# Substitutions in an antibody Fv against a helix-turn-helix protein

The target is a helix-turn-helix DNA binding protein, or one domain of it.

Target sequence: MSDNEEHAERRPRWATKAEAAQHLGVHPNTVTRWANDGRITTYHFGPRLIRFDLNEIDAMGTAAAVRRS

Starting Fv: VH: QVQLQQSGPRLVRPSQTLSLTCAISGDSVSNTEYNWSWIRQSPSRGLEWLGRTSYYGRWFNDYAVSVKSRITVNPDTSRNQFTLQLNSVTPEDTALYYCARVKDQEDSLFGRYFDYWGQGTLVTVSS VL: QSALTQPASVSGSPGQSITISCTGTSSNFGSSYSVNWYQQHPDKAPKVLLYEVYRRASGVSSRFSGSKSGNTASLTISGLQAEDQADYHCSSVTSSLLHVFGGGTKLTVL

A model of the two together, with the target as the first chain:
Amino acid sequence: MSDNEEHAERRPRWATKAEAAQHLGVHPNTVTRWANDGRITTYHFGPRLIRFDLNEIDAMGTAAAVRRS
Amino acid sequence: QVQLQQSGPRLVRPSQTLSLTCAISGDSVSNTEYNWSWIRQSPSRGLEWLGRTSYYGRWFNDYAVSVKSRITVNPDTSRNQFTLQLNSVTPEDTALYYCARVKDQEDSLFGRYFDYWGQGTLVTVSS
Amino acid sequence: QSALTQPASVSGSPGQSITISCTGTSSNFGSSYSVNWYQQHPDKAPKVLLYEVYRRASGVSSRFSGSKSGNTASLTISGLQAEDQADYHCSSVTSSLLHVFGGGTKLTVL
């Protein structure tokens, strides 16, 4: 059981729109625009419940750097 | 309790600038949870959103396409108010002008509504 | 011309239910839930009734309900009362984060 914690798959870090905006250093409307443009993924857990994955957002910067190298 | 109190001249001549002020009590114009809008109402066009200002580390402004070339919305933190300036007015700008606070919903990309409104200012544009 | 289309007027008798429609195009709606409804009594500012299609604002009676199917949203008022006589405005938030309104509907209680 303890070894499974070391091999646990990386979990999403769920954030609200405002928390994602704060994490990115942008206005919440920018988060909406980027989601609408497909730059970041909006996760729907219900008809009025959206979340963003901060791990996915962080990987965008890393993925862009990897592609260049 | 949040209140929005409007002031400004009620008669403006064509080609001049319409200027209105919205004073806020019970909240701050720099509160990051809200943004601050101007809306007008006329018999021919109904309600028409004009623009907004909001604070999130710095000030952001967004304007309706129909007035974007003529409008400015300015916050004033020292007086806790925000202003509308609409340049080069014509009689078509005659309307009842409202300021309003916009509530932005955390759980929605596009969930926004006007939860508090000023009392309204009828502005006539006439020679 | 209003971005959203509402009937100019509707009427009903006390105790009846009435429905006010609000129709736009797909570009008028940023999402399927971006519709709000406002009530405006004569000489007063609008007051929010519903947001996100069907959520009632604080203090709004459960007699007010909302729905949306495709590009048409509906406000339903059940158990119609004299004080419901007012103008009703729908609005939406576009995909560009602009606000648009319907032309308004005058409700007359007979």

The site spans target helices bearing Lys17, Asn29, Thr32 and Asn36, loops bearing His27 and Arg48, and a strand from Leu49 to Arg51. Antibody residues are labelled heavy or light and numbered sequentially along each chain. All structures and binding effects here come from computation, not experiment.

1. Heavy phenylalanine 60 to tyrosine, with heavy arginine 112 to glutamine, is predicted to bind better than the starting Fv. Heavy Gln112 keeps the hydrogen bond to target Asn29 while removing a positive charge near target Lys17, plausibly easing repulsion. Either ring at heavy 60 rests against target His27, and heavy Phe110 gains contact with target Asn36. Neither substitution can be credited alone, and this mutant becomes the current lead.

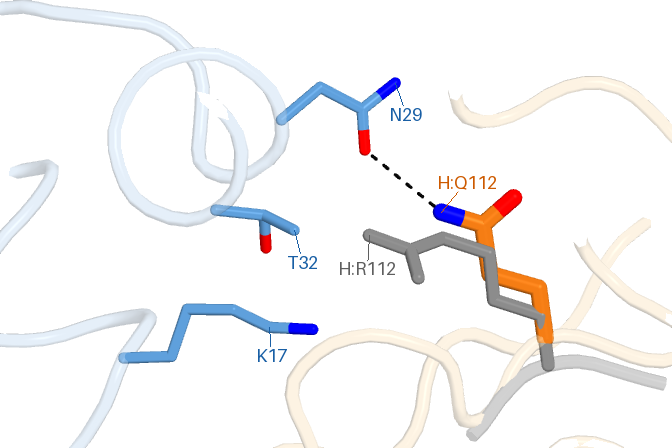
Heavy arginine 112 (gray, old) to glutamine (orange, new), with target Lys17, Asn29 and Thr32 (blue). The close-ups each come from a single predicted structure, whose polar contacts are dashed; a bond that most other predictions lack is treated as absent in the text.

2. With heavy aspartate 104 to glutamate, computed binding goes down. The salt bridge to target Lys17 survives, but heavy Asp107 loses its backbone hydrogen bond with target Ile50, and heavy Glu106 trades packing against target Thr16 for a hydrogen bond to the target Ala18 backbone. The extra methylene may displace the loop.

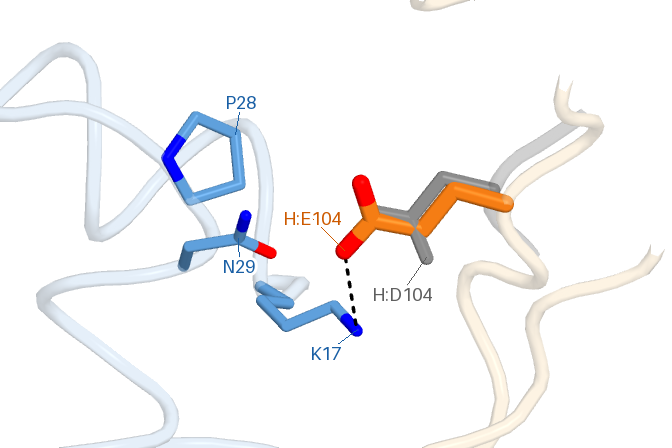
Heavy aspartate 104 to glutamate, with target Lys17, Pro28 and Asn29.

3. Heavy phenylalanine 110 to leucine, with light arginine 55 to tyrosine, ranks about the same and is not kept. Leucine only grazes target Thr32, where the ring covers both Thr32 and Asn36. Tyrosine lies against target Arg48 without arginine's like charge, and the light Ser95 backbone gains a hydrogen bond to target Asn36. Gains and losses may cancel.

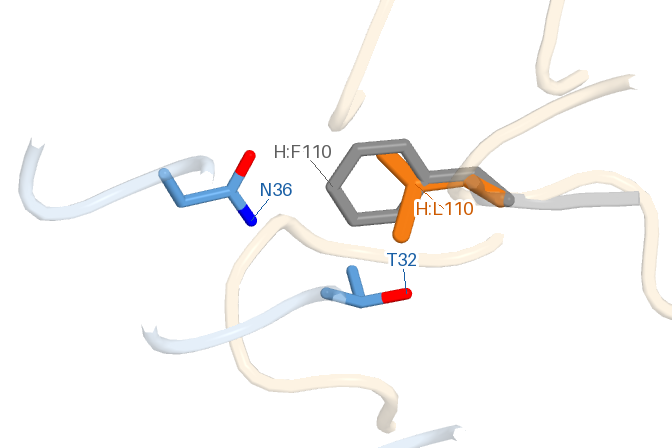
Heavy phenylalanine 110 to leucine, with target Thr32 and Asn36.

4. Light tyrosine 33 to tryptophan leaves predicted affinity essentially unchanged. Both rings lie against target Pro47 and Arg48, so the larger one finds no new partner. Tyrosine stays.

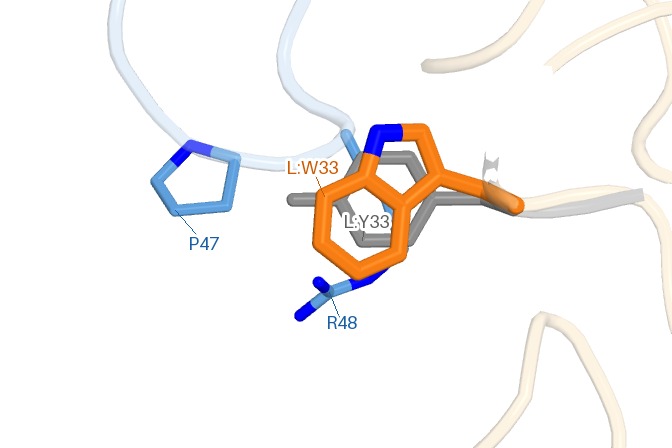
Light tyrosine 33 to tryptophan, with target Pro47 and Arg48.

5. On changing heavy asparagine 35 to methionine, predicted affinity increases. Asparagine only brushes target His27, and methionine merely adds faint contact with target Asn29, so the contacts do not explain the gain. This mutant becomes the current lead.

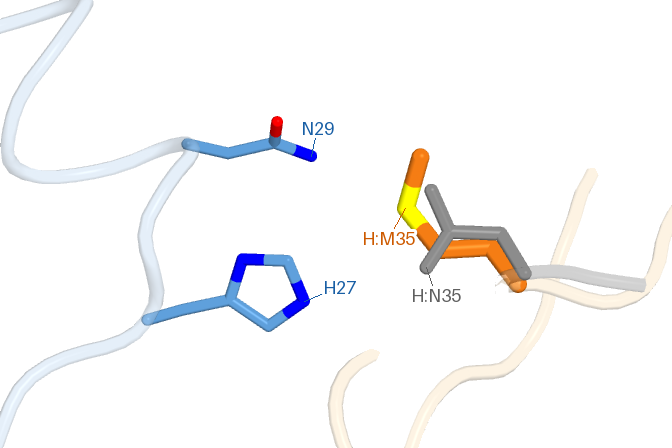
Heavy asparagine 35 to methionine, with target His27 and Asn29.

6. Heavy aspartate 104 to serine, with light leucine 97 to arginine, ranks far worse. The Fv adopts a different pose, without the salt bridge from heavy 104 to target Lys17. Light 97 leaves target Asn29, Thr32 and Arg33 for Trp14, Tyr43, His44 and Phe45. Losing the acid, placing a positive charge beside target Arg33, or both could be responsible.

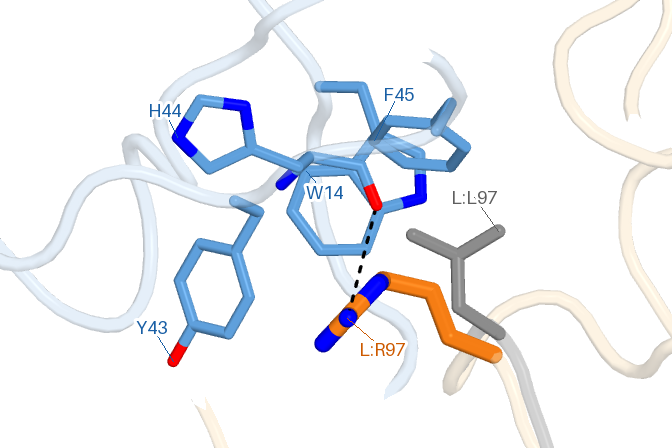
Light leucine 97 to arginine, the old binder overlaid on the new pose, with target Trp14, Tyr43, His44 and Phe45.

7. For heavy glutamate 106 to aspartate plus light tyrosine 54 to asparagine, computed binding goes up. Where glutamate simply rests against target Ala18, aspartate also contacts target Thr16 and hydrogen bonds to it and to the Lys17 and Ala18 backbone. Short acids often suit the exposed amides at the start of a helix. Light Asn54 keeps the hydrogen bond to target Arg48 without the ring's packing. Both substitutions enter the current lead, their separate shares unknown.

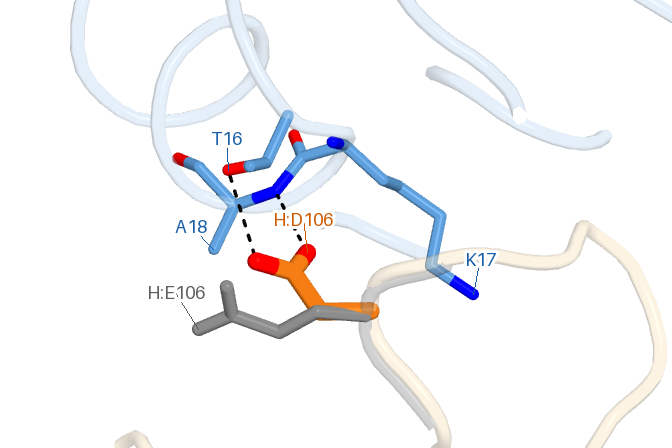
Heavy glutamate 106 to aspartate, with target Thr16, Lys17 and Ala18.

8. The mutant combining heavy tyrosine 60 to asparagine and heavy aspartate 107 to tryptophan is predicted to bind far worse, and cannot be placed reliably on the target. In the current lead, heavy Tyr60 covers target His27, while heavy Asp107 pairs with the target Ile50 backbone and forms a salt bridge with target Arg51. A bulky, neutral tryptophan may disrupt this strand contact, though the lost ring could also matter.

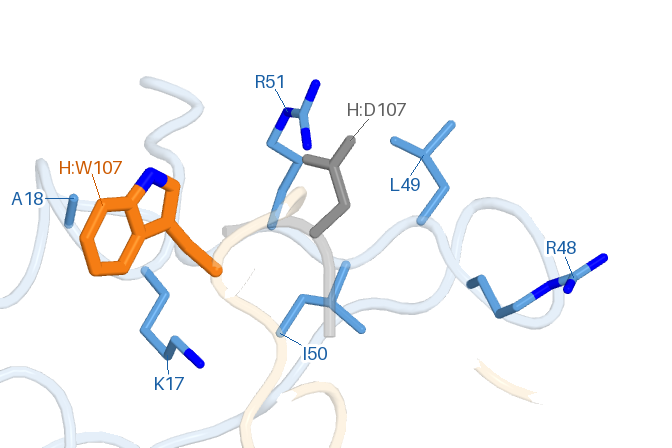
Heavy aspartate 107 to tryptophan, overlaid on the earlier pose, with target Leu49, Ile50 and Arg51.

9. With heavy leucine 109 to isoleucine and light tyrosine 33 to glutamate, predicted affinity decreases. Isoleucine keeps target Thr32 and Ile50 but exchanges Ala35 for Thr42 and Phe52, while glutamate gives up most of the ring's contact with target Pro47 and Arg48. Heavy Asp107 also loses its hold on the target strand, a likely cost that either substitution might cause.

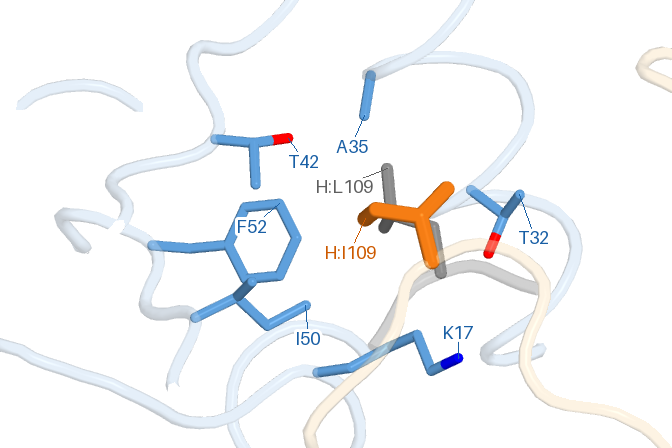
Heavy leucine 109 to isoleucine, with target Thr32, Ala35, Thr42, Ile50 and Phe52.

10. Light asparagine 54 to serine leaves computed binding about level. Either small polar side chain hydrogen bonds to target Arg48, which may be all this position needs. Asparagine is retained.

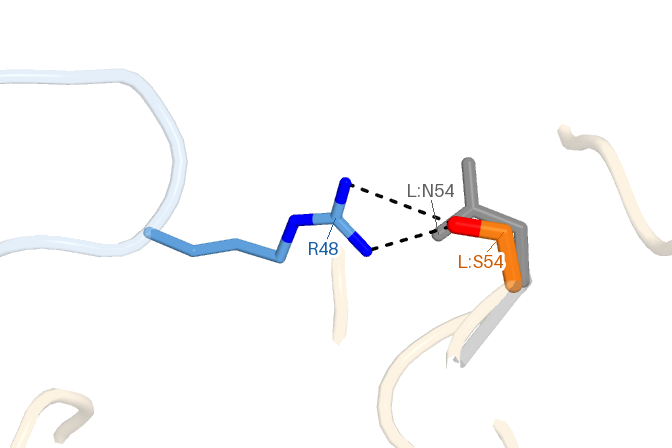
Light asparagine 54 to serine, with target Arg48.

11. Heavy aspartate 104 to isoleucine, with heavy glutamine 112 to leucine, sends computed binding sharply down. These nonpolar side chains cannot form the salt bridge to target Lys17 or the hydrogen bond to target Asn29. The pose shifts, and heavy Asp106 loses its hydrogen bonds to target Thr16 and Lys17, suggesting that these polar contacts support one another.

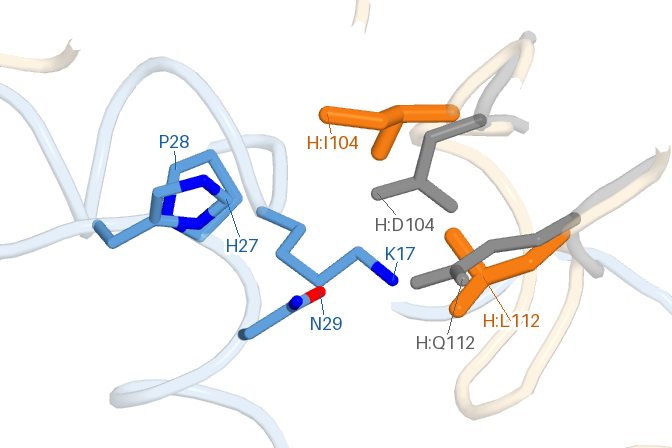
Heavy aspartate 104 to isoleucine and glutamine 112 to leucine, with target Lys17, His27 and Asn29.

12. Heavy tyrosine 60 to isoleucine, with light arginine 55 to lysine, ranks worse. Isoleucine still meets target His27, and lysine preserves both the packing and the like charge at target Arg48. Heavy Phe110 loses contact with target Asn36, but otherwise the contacts explain little.

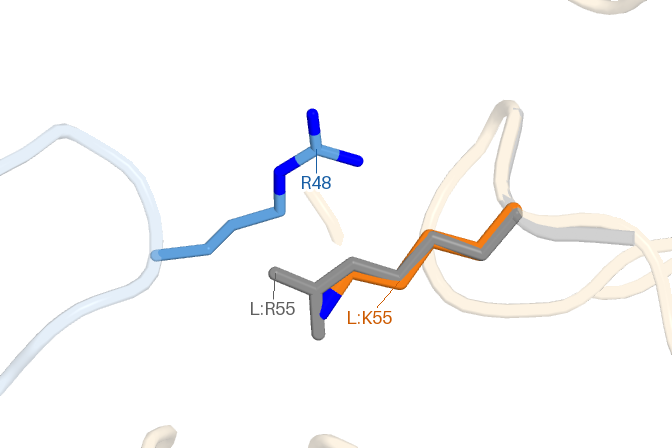
Light arginine 55 to lysine, with target Arg48.

13. When heavy serine 54 to leucine accompanies heavy tyrosine 56 to histidine, predicted affinity decreases steeply, and no dependable pose emerges. In the current lead, the serine hydrogen bonds to target His27, and the tyrosine lies across target Ala21, Val26, His27 and Pro28 while bonding to the Gln22 backbone. Leucine lacks the hydroxyl, and histidine probably covers this patch less well.

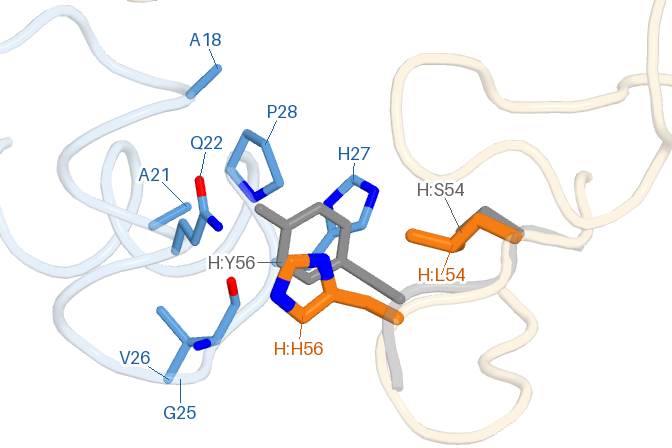
Heavy serine 54 to leucine and tyrosine 56 to histidine, with target Ala21, Gln22, Val26, His27 and Pro28.

14. Heavy aspartate 104 to glutamate, paired with light asparagine 54 to phenylalanine, is predicted to bind worse. The salt bridge to target Lys17 persists, while phenylalanine replaces a hydrogen bond to target Arg48 with packing. Mutant 2 suggests that glutamate alone could account for the decline, so phenylalanine's effect is uncertain.

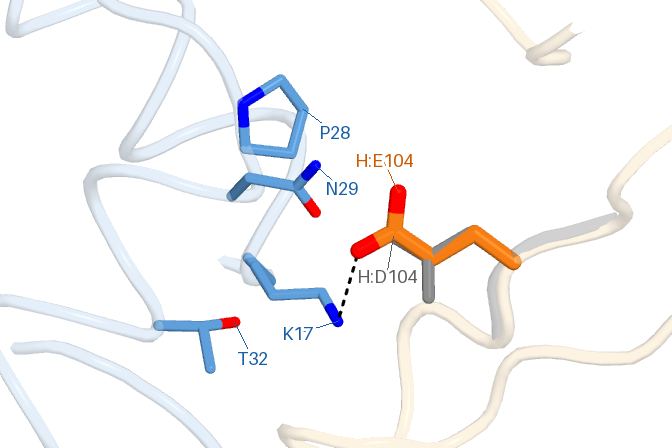
Heavy aspartate 104 to glutamate, with target Lys17, Pro28, Asn29 and Thr32.

15. Heavy tyrosine 56 to isoleucine, with heavy aspartate 104 to methionine, ranks far worse and yields no trustworthy model of the complex. The pair removes both the ring over target Val26 to Pro28 and the charge facing target Lys17. Either loss might unseat the Fv.

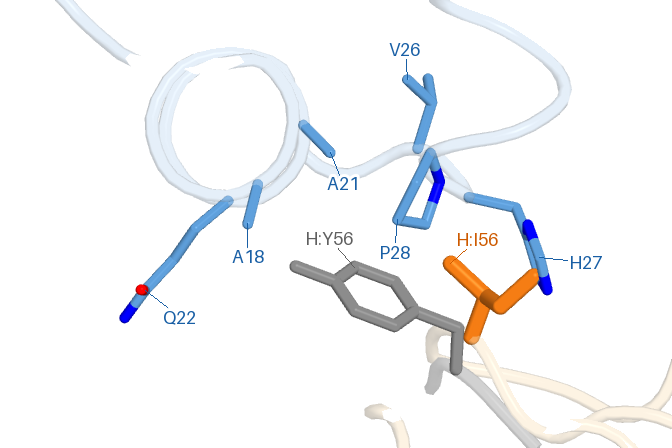
Heavy tyrosine 56 to isoleucine, overlaid on the earlier pose, with target Ala21, Val26, His27 and Pro28.

16. With heavy leucine 109 to aspartate and light serine 95 to glycine, computed binding goes down. Leucine nestles among target Thr32, Ala35 and Ile50, whereas aspartate makes only glancing contacts, probably because a charge suits this largely nonpolar patch poorly. Light 95 skims target Asn36 either way. Heavy Asp106 and Phe110 also lose some packing, although light Glu52 gains a salt bridge to target Arg48.

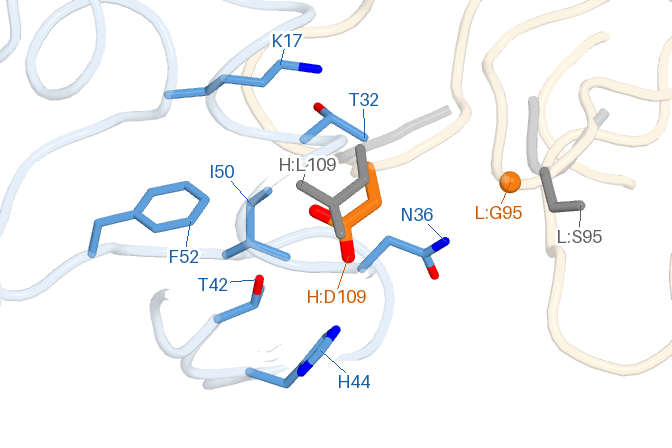
Heavy leucine 109 to aspartate and light serine 95 to glycine, with target Thr32, Asn36, Thr42 and Ile50.

The best design overall is mutant 7, which has a confidently modelled interface and is predicted to bind far better than the starting Fv. It carries heavy Met35, Tyr60, Asp106 and Gln112, and light Asn54.

Final Fv: VH: QVQLQQSGPRLVRPSQTLSLTCAISGDSVSNTEYMWSWIRQSPSRGLEWLGRTSYYGRWYNDYAVSVKSRITVNPDTSRNQFTLQLNSVTPEDTALYYCARVKDQDDSLFGQYFDYWGQGTLVTVSS VL: QSALTQPASVSGSPGQSITISCTGTSSNFGSSYSVNWYQQHPDKAPKVLLYEVNRRASGVSSRFSGSKSGNTASLTISGLQAEDQADYHCSSVTSSLLHVFGGGTKLTVL

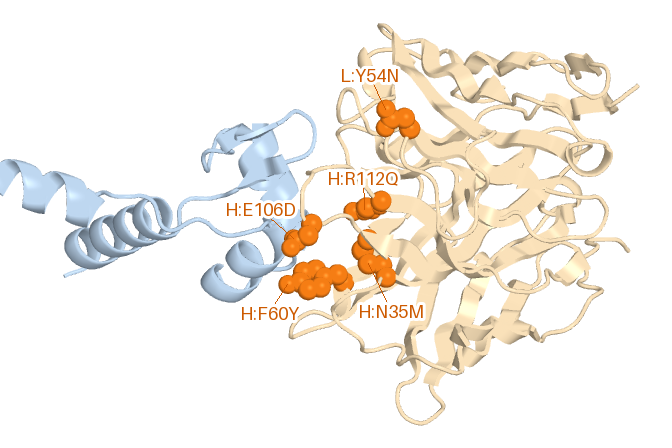
The final complex, with the target pale blue, the Fv pale orange and side chains that differ from the start as orange spheres.

The predictions favor an interface carried mainly by the third heavy-chain CDR loop. Short acids fit at heavy 104 against target Lys17, at heavy 106 against target Thr16 to Ala18, and at heavy 107 against the target strand and Arg51. Leucine at heavy 109 and phenylalanine at heavy 110 cover the surface around target Thr32, and a neutral amide at heavy 112 meets target Asn29. Around target His27, the favored set is serine at heavy 54 and tyrosines at heavy 56 and 60, with methionine at heavy 35 for unclear reasons.

On the light chain, the predictions favor an aromatic ring at 33 and a small hydrogen-bonding residue at 54, both facing target Arg48, and leucine at 97 beside target Arg33. They disfavor lengthening heavy Asp104. On the evidence of paired substitutions only, they also disfavor removing the acids at heavy 104 or 107, replacing the tyrosines at heavy 56 or 60, and putting charge at heavy 109, light 33 or light 97.